The target is a phage gp6-like head-tail connector protein from Paenibacillaceae.

Target sequence: MAILTSNELIGFYAEFASWEPSRLGPVILRANVYVEGQVTVPDPVPLELKLAVAMVVKDMAQDRRLSSTKQGDYQETFSYVSNDPKVEGILNKYRKNRGQKLWMI

Starting minibinder: MEEELSFDEQLAIVRRMKEEFQEENPEEFEEVIAEAEGGDEKLQAFLAYMFENHPDDLEEYFEEALARKNS

In silico complex, binder last:
């Protein structure tokens, strides 16, 4: 289900070990949803995708658009787009088929 | 073949690769991490660089580690 867990995130960025779970959990969830909505996730989940989600979490955590409103976080996260070329490069390798999956029978 | 590397094992391998790369290629390593905004981001910048530029080396490292684990 989830690409990246909180324990895995802390393996990438130790700074999140000090965050309250109630604060960190929603950010991780939003980052996972952002990536899962764009890619087909292999089983087992590749380290490369976990890296992408971790970098998105870090970006979301530092983005003042996402930290400025409690009620608006969901809508702001929904509109979130990463500007990090490293993230985009990873996502392109795993992109979902863009409307082609129903043509085969 | 039988088992796969856990996340913790993969991170340990990547950290070792990073240390070896930095020791052997200090000037190139500094270019790789130039855009890292903090100490924790150095690992992520390195890993992204390896996936982009040296994916075969990265795979070889993981395959060797897996073979060692299973032997």

All structures and binding effects described here came from computation, not from experiment.

## Step 1: Leu11Trp

Leu11Trp was predicted to bind far worse than its parent, the leading design at the time, and was dropped. Leu11, in the binder's first helix, had rested against the target's Gly11 and Phe12. With tryptophan, the complex could not be modelled reliably. The large indole ring probably did not fit where leucine had.

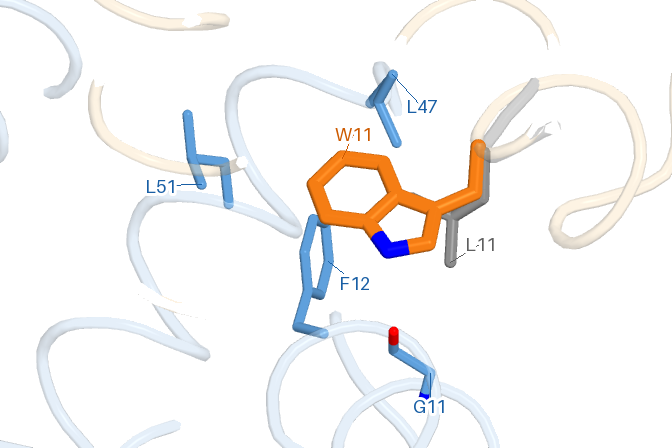
Leu11Trp laid onto the parent's pose, with the old side chain in gray, the new in orange, and target Gly11, Phe12, Leu47 and Leu51 in blue. These views use one predicted model apiece and draw its polar contacts as dashes; a bond that most other predictions lack is treated as absent in the text.

## Step 2: Phe7Lys

Phe7Lys lowered predicted affinity and was not kept. The phenylalanine, also in helix 1, had lain against target Glu8, Phe12, Leu47 and Lys50. The variant docked differently, its lysine touching target Ala2 and forming a salt bridge with Glu36. That ion pair apparently could not make up for losing a well-seated hydrophobic ring.

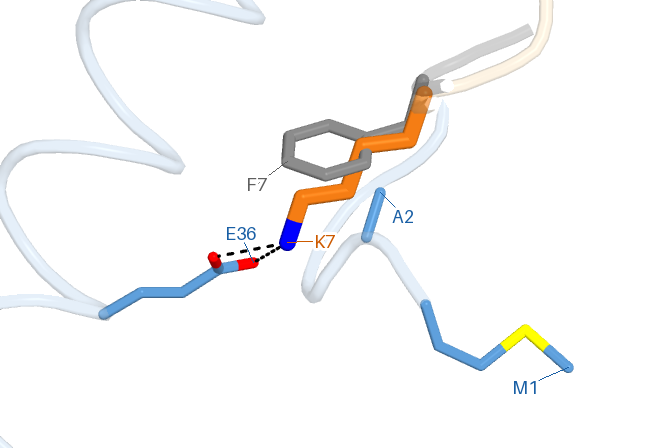
Phe7Lys, with the old binder laid onto the new pose, near target Met1, Ala2 and Glu36.

## Step 3: Glu4Gln

Glu4Gln left predicted affinity about where it was, so the parent stayed. This loop residue had made no lasting contact with the target, and glutamine only grazed target Pro44. The charge here seemed to matter little.

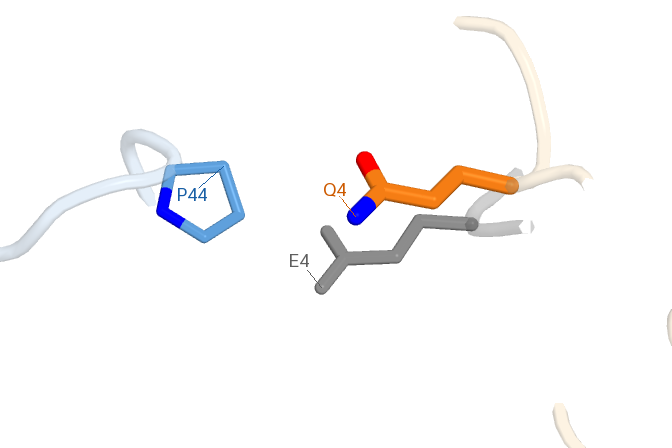
Glu4Gln beside target Pro44.

## Step 4: Glu23Arg

The charge reversal Glu23Arg was predicted to be harmless, but brought no gain and was set aside. Neither side chain engaged the target from this spot in helix 1. Elsewhere, a backbone hydrogen bond from binder Phe51 to target Lys93 disappeared, at no evident cost.

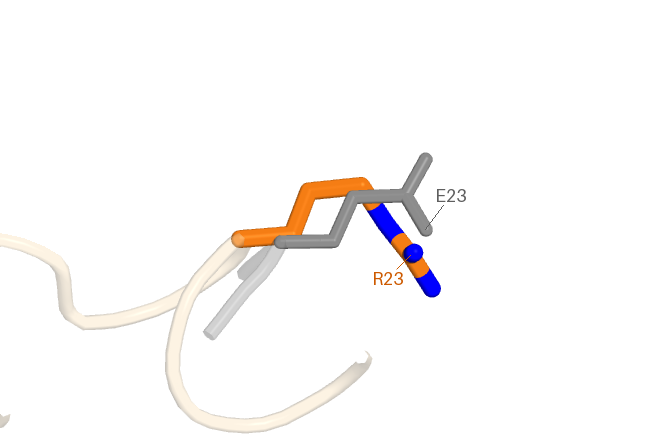
Glu23Arg, with no target residue close enough to draw.

## Step 5: Gln44Tyr

Gln44Tyr was predicted to destabilize the complex severely and was rejected. From helix 3, Gln44 had hydrogen-bonded to the backbone of target Phe12 and touched Phe12, Tyr13, Leu51 and Met55. The tyrosine variant found no convincing binding mode, perhaps because a rigid ring was too bulky for such close surroundings.

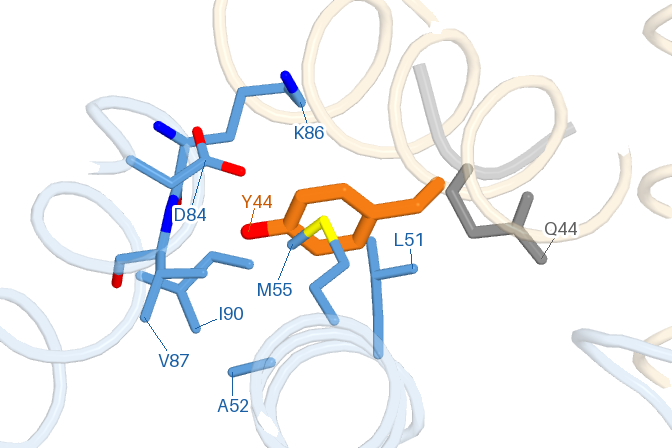
Gln44Tyr laid onto the parent's pose, among target residues including Leu51, Met55, Lys86 and Ile90.

## Step 6: Phe7Met

With Phe7Met, predicted affinity fell sharply, and the parent was retained. The variant could not be placed with confidence. Methionine is hydrophobic but flexible and narrow, so the site formed by target Glu8, Phe12, Leu47 and Lys50 may need the broad face of a ring.

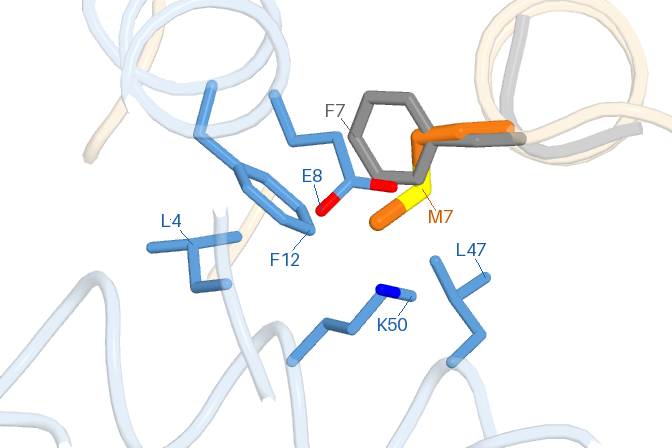
Phe7Met laid onto the parent's pose, near target Glu8, Phe12, Leu47 and Lys50.

## Step 7: Gln44Ser

Gln44Ser was predicted to bind far better and became the new parent. Serine gave up glutamine's contacts with target Phe12, Leu51 and Met55, but stayed against Tyr13 and hydrogen-bonded to it. Its neighbours gained as well: binder Asp40 reached target Phe12, and binder Glu41 formed a salt bridge with target Lys58, though it also approached the like-charged Glu15. A smaller side chain probably let helix 3 settle more snugly, which would also fit the result with tyrosine.

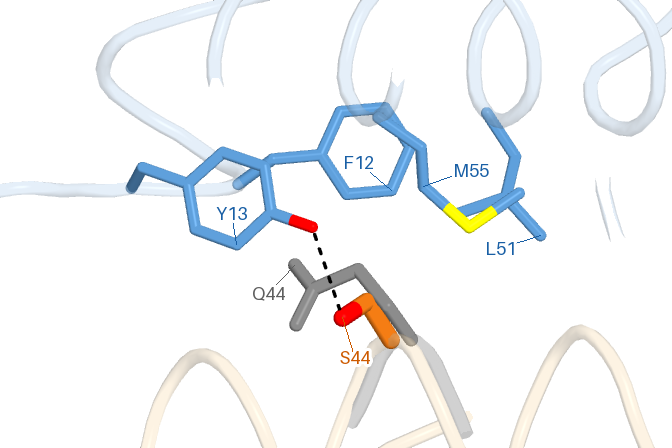
Gln44Ser with target Phe12, Tyr13, Leu51 and Met55.

## Step 8: Ser44Pro

Ser44Pro was predicted to be harmful, and serine stayed. Proline touched target Phe12 and Tyr13 but had no hydroxyl for the hydrogen bond. Binder Asp40 also lost its contacts with those aromatic residues and its hydrogen bond to the backbone of target Ala14. Small size alone seemed insufficient, and proline may have strained the helix too.

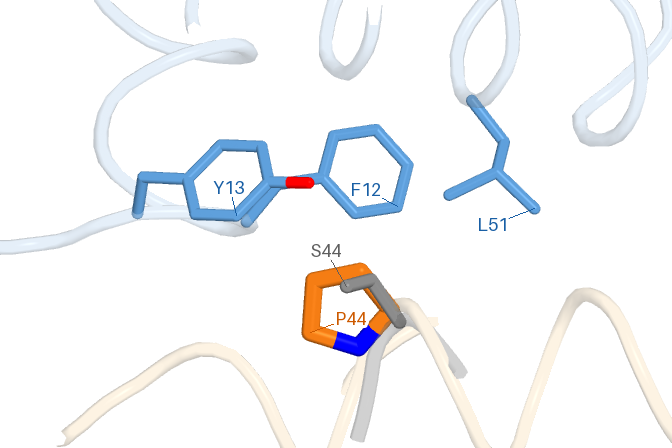
Ser44Pro with target Phe12, Tyr13 and Leu51.

## Step 9: Leu11Val + Ala48Lys + Phe62Tyr

Together, Leu11Val + Ala48Lys + Phe62Tyr were predicted to bind much worse, and none was kept. No trustworthy complex emerged. Valine shortened the side chain facing target Gly11 and Phe12, lysine put a positive charge where helix 3 had met target Lys86, and tyrosine added a hydroxyl to the helix 4 ring that had touched target Leu47. Any of these could have been responsible.

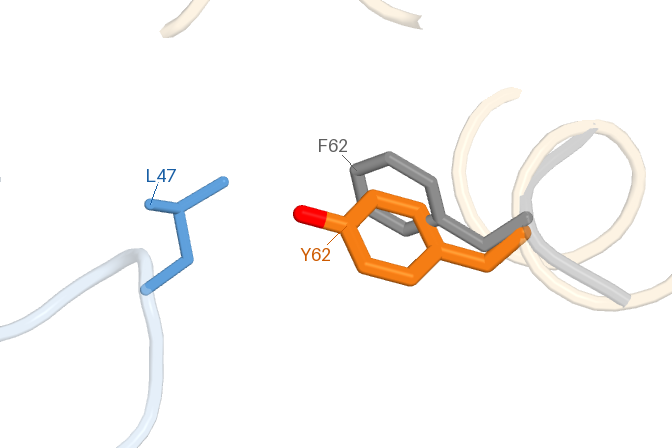
Phe62Tyr laid onto the parent's pose, beside target Leu47.

## Step 10: Glu59Arg

Predicted affinity increased with Glu59Arg, which was carried forward. Neither residue held onto the target from this position in helix 4, so the contacts did not explain the gain. Reducing the binder's considerable negative charge was one possible cause.

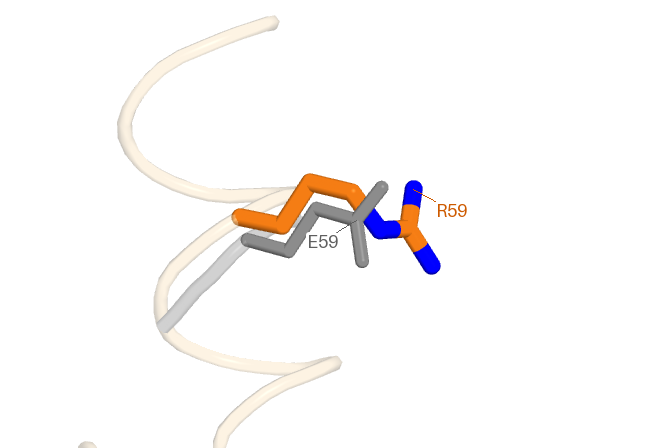
Glu59Arg, with no target residue within drawing range.

## Step 11: Phe7Tyr + Arg15Met + Phe51Gln

Phe7Tyr + Arg15Met + Phe51Gln was predicted to be very harmful and was discarded. The modelling gave no dependable arrangement of the two chains. Tyrosine added a polar group to the ring beside target Phe12 and Leu47. Methionine lacked the group with which Arg15, in helix 1, could hydrogen-bond to the backbone of target Gly11. Glutamine replaced a helix 3 ring lying against target Leu47 and Glu48. Their separate effects could not be told apart.

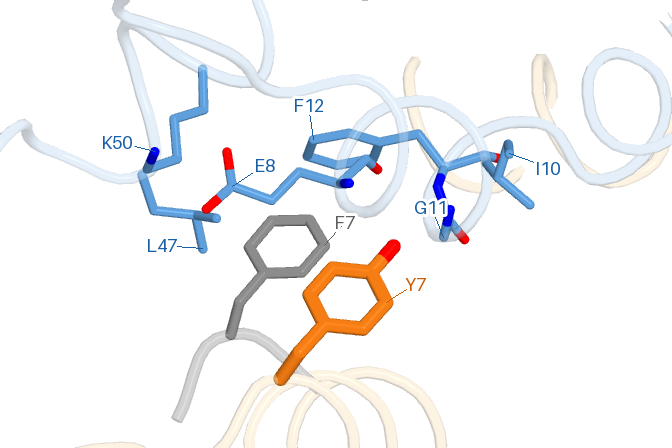
Phe7Tyr laid onto the parent's pose, near target residues including Glu8, Phe12, Leu47 and Lys50.

## Step 12: Leu43Met

Leu43Met was predicted to be neutral and was not adopted. The leucine, in helix 3, had no persistent partner on the target, whereas the longer methionine reached target Phe12. An added contact did not necessarily mean a better design.

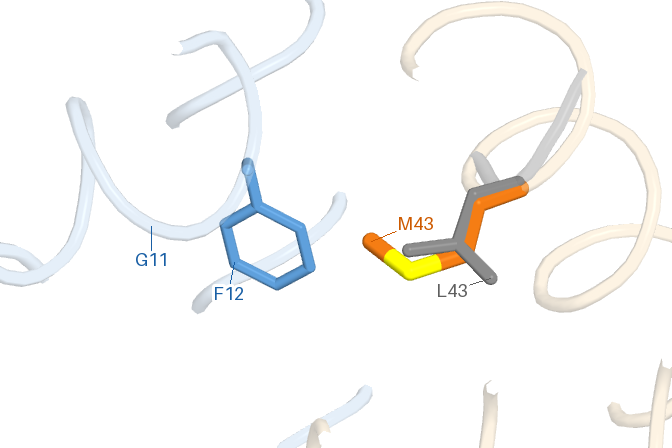
Leu43Met near target Gly11 and Phe12.

## Step 13: Leu11Met + Gly39Pro + Phe51Ala

Leu11Met + Gly39Pro + Phe51Ala was predicted to bind about as well as the parent, which remained in place. Met11 kept target Phe12 and traded Gly11 for Leu47. Position 39, in helix 3, stayed clear of the target. Ala51 lost target Leu47 but kept Glu48 and the backbone hydrogen bond to Lys93, which needs no particular side chain.

Meanwhile, binder Gln10 gained contact with target Leu47, and binder Arg15 lost its hydrogen bond. The new contacts with Leu47 may have offset the missing ring.

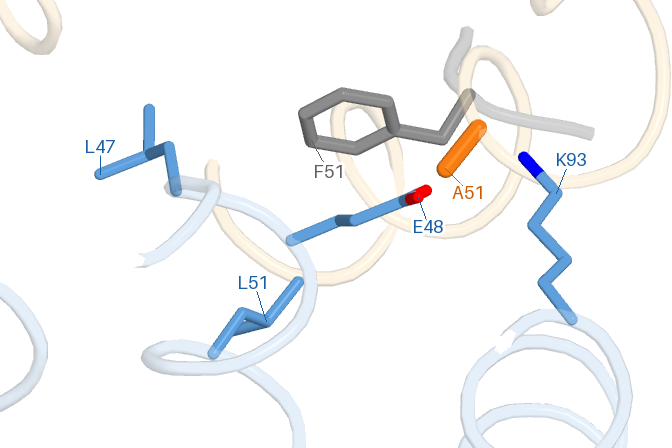
Phe51Ala with target Leu47, Glu48, Leu51 and Lys93.

## Step 14: Asp40Ile

A steep drop in predicted affinity followed Asp40Ile, and aspartate was retained. Asp40 had nestled against target Phe12 and Tyr13 while hydrogen-bonding to the backbone of Ala14. The isoleucine variant had no well-defined placement. Despite the aromatic neighbours, this site seemed to need a short hydrogen-bond acceptor more than a branched hydrocarbon.

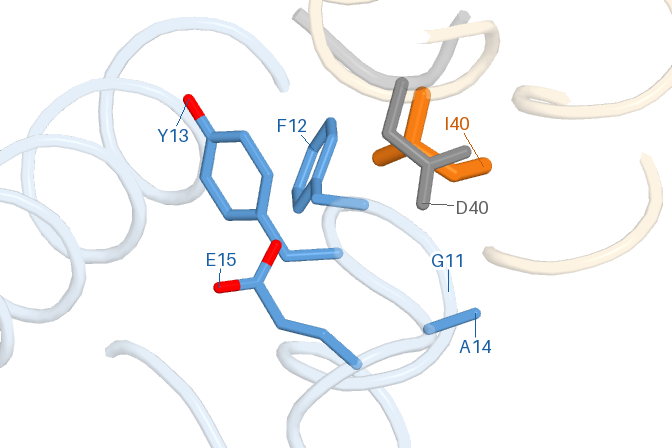
Asp40Ile beside the target stretch from Gly11 to Glu15.

## Step 15: Phe51Glu

Phe51Glu was predicted to destabilize the complex greatly and went no further. Its position on the target was left uncertain. Since alanine had been tolerated here, albeit alongside other substitutions, losing the ring was probably not the whole story. A carboxylate would likely be repelled by target Glu48 and poorly hydrated against Leu47.

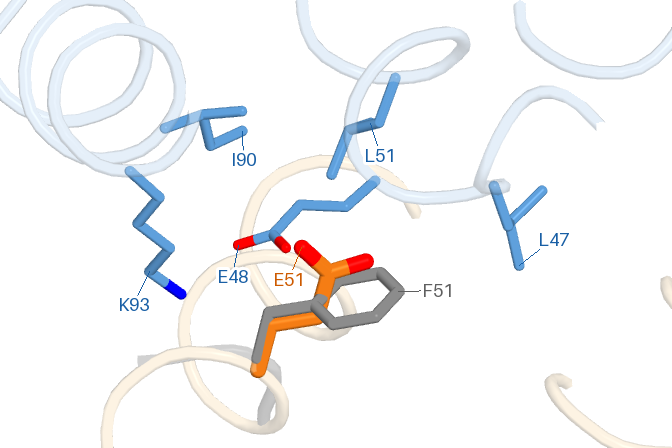
Phe51Glu laid onto the parent's pose, near target Leu47, Glu48, Leu51, Ile90 and Lys93.

## Step 16: Gln22Ala

Gln22Ala made no real difference to predicted binding, and the parent stood. This helix 1 position lay away from the target before and after, so trimming it removed nothing from the interface.

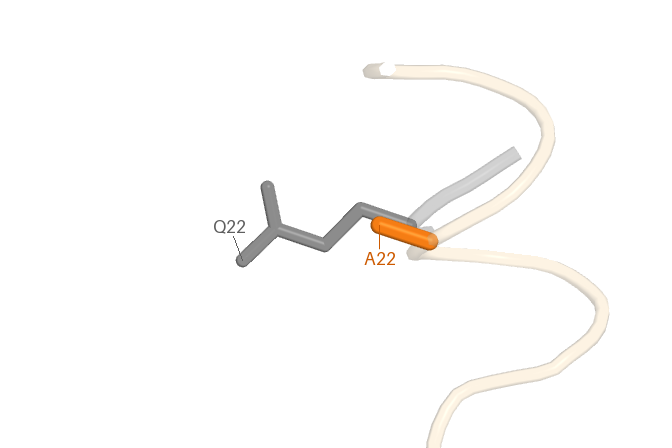
Gln22Ala, with no target residue near enough to show.

## Step 17: Glu31Arg + Glu52Leu + His54Arg

Glu31Arg + Glu52Leu + His54Arg was predicted to stabilize the complex, and all three passed into the new parent. Glu52, in helix 3, had merely brushed target Lys93. Leucine instead settled against target Lys86, Gly89 and Ile90, a surface where isoleucine and the aliphatic part of lysine suit a nonpolar partner. Binder Phe51 gained target Leu51, while binder Phe62 lost target Leu47.

Positions 31, in helix 2, and 54, in a loop, remained out of contact. Leu52 offered the most visible explanation, but it was never tried alone, and Glu59Arg had shown that a distant arginine could matter.

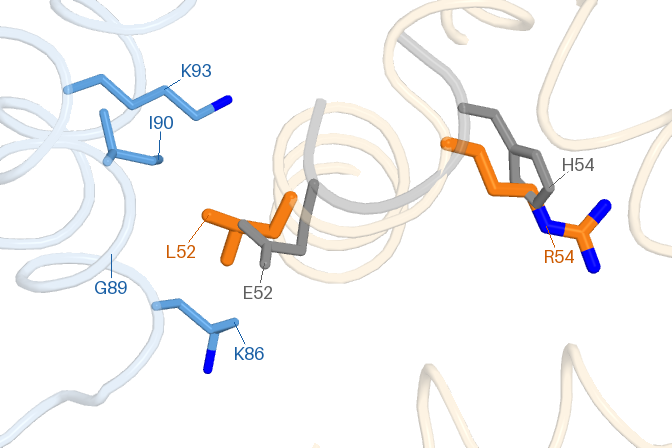
Glu52Leu and His54Arg, with target Lys86, Gly89, Ile90 and Lys93.

## Step 18: Gln10Glu + Leu11Met + Phe51Ala

Gln10Glu + Leu11Met + Phe51Ala was predicted to bind worse and was not kept. In helix 1, Glu10 leaned on target Leu47, which glutamine had only skimmed, and Met11 again exchanged target Gly11 for Leu47. Ala51 lost both target Leu47 and Leu51, keeping Glu48 and the backbone bond to Lys93.

Other contacts shifted. Binder Phe7 traded target Lys50 for Gly11, Glu41 reached target Tyr13, and Ser44 bonded to the backbone of target Phe12. However, binder Arg15 lost its hydrogen bond and Asp40 left target Phe12.

Leu11Met and Phe51Ala had been tolerated in step 13. The ring may have become more valuable in this parent, or the new charge beside target Leu47 may have been costly. The absence of Gly39Pro was another difference, so the cause remained open.

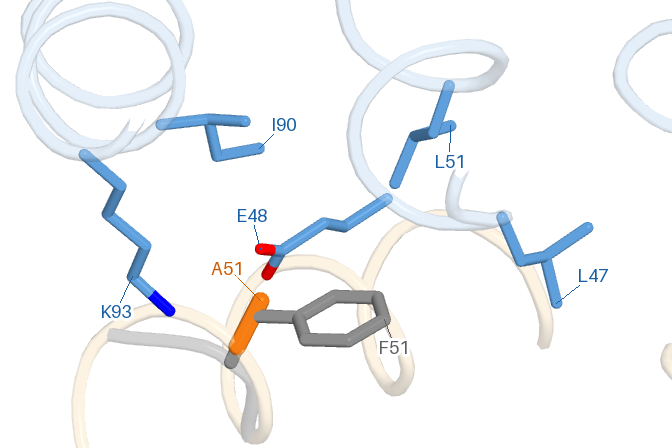
Phe51Ala among target Leu47, Glu48, Leu51, Ile90 and Lys93.

## The resulting design

The best design was the one from step 17, carrying Glu31Arg + Gln44Ser + Glu52Leu + His54Arg + Glu59Arg. It had a confidently modelled interface and was predicted to bind far better than the starting minibinder.

Final sequence: MEEELSFDEQLAIVRRMKEEFQEENPEEFERVIAEAEGGDEKLSAFLAYMFLNRPDDLREYFEEALARKNS

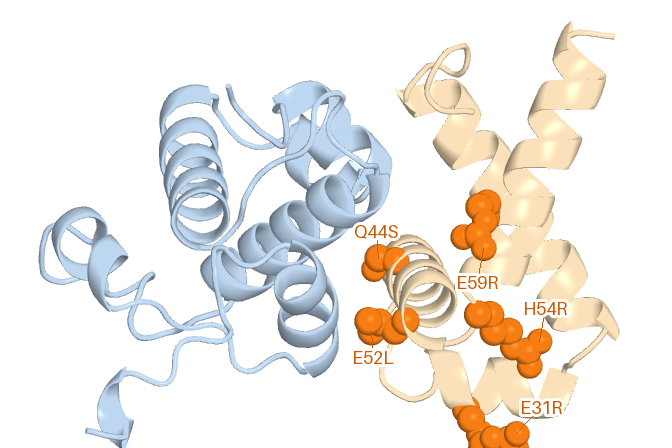
The final complex, with the target in pale blue, the binder in pale orange, and side chains that differ from the start as orange spheres.

## What this target wants

The predictions favored a binder that covered the target's Phe12, Leu47 and Leu51 with well-fitted nonpolar side chains. In binder helix 1, that meant phenylalanine at 7 and a medium-sized residue such as leucine at 11, with Arg15 bonding to the target backbone. In helix 3, Leu47, Ala48 and Phe51 continued the nonpolar face, and Leu52, introduced as part of a group, extended it to target Ile90.

Around target Tyr13 and Ala14, the predictions favored short polar side chains on the binder: aspartate at 40 and serine at 44, with Glu41 pairing with target Lys58. Away from the interface, arginine helped at 59 but not at 23, so added positive charge was no general recipe.

The predictions argued against large rings at binder positions 11 and 44, proline at 44, lysine or methionine at 7, isoleucine at 40, and a negative charge at 51.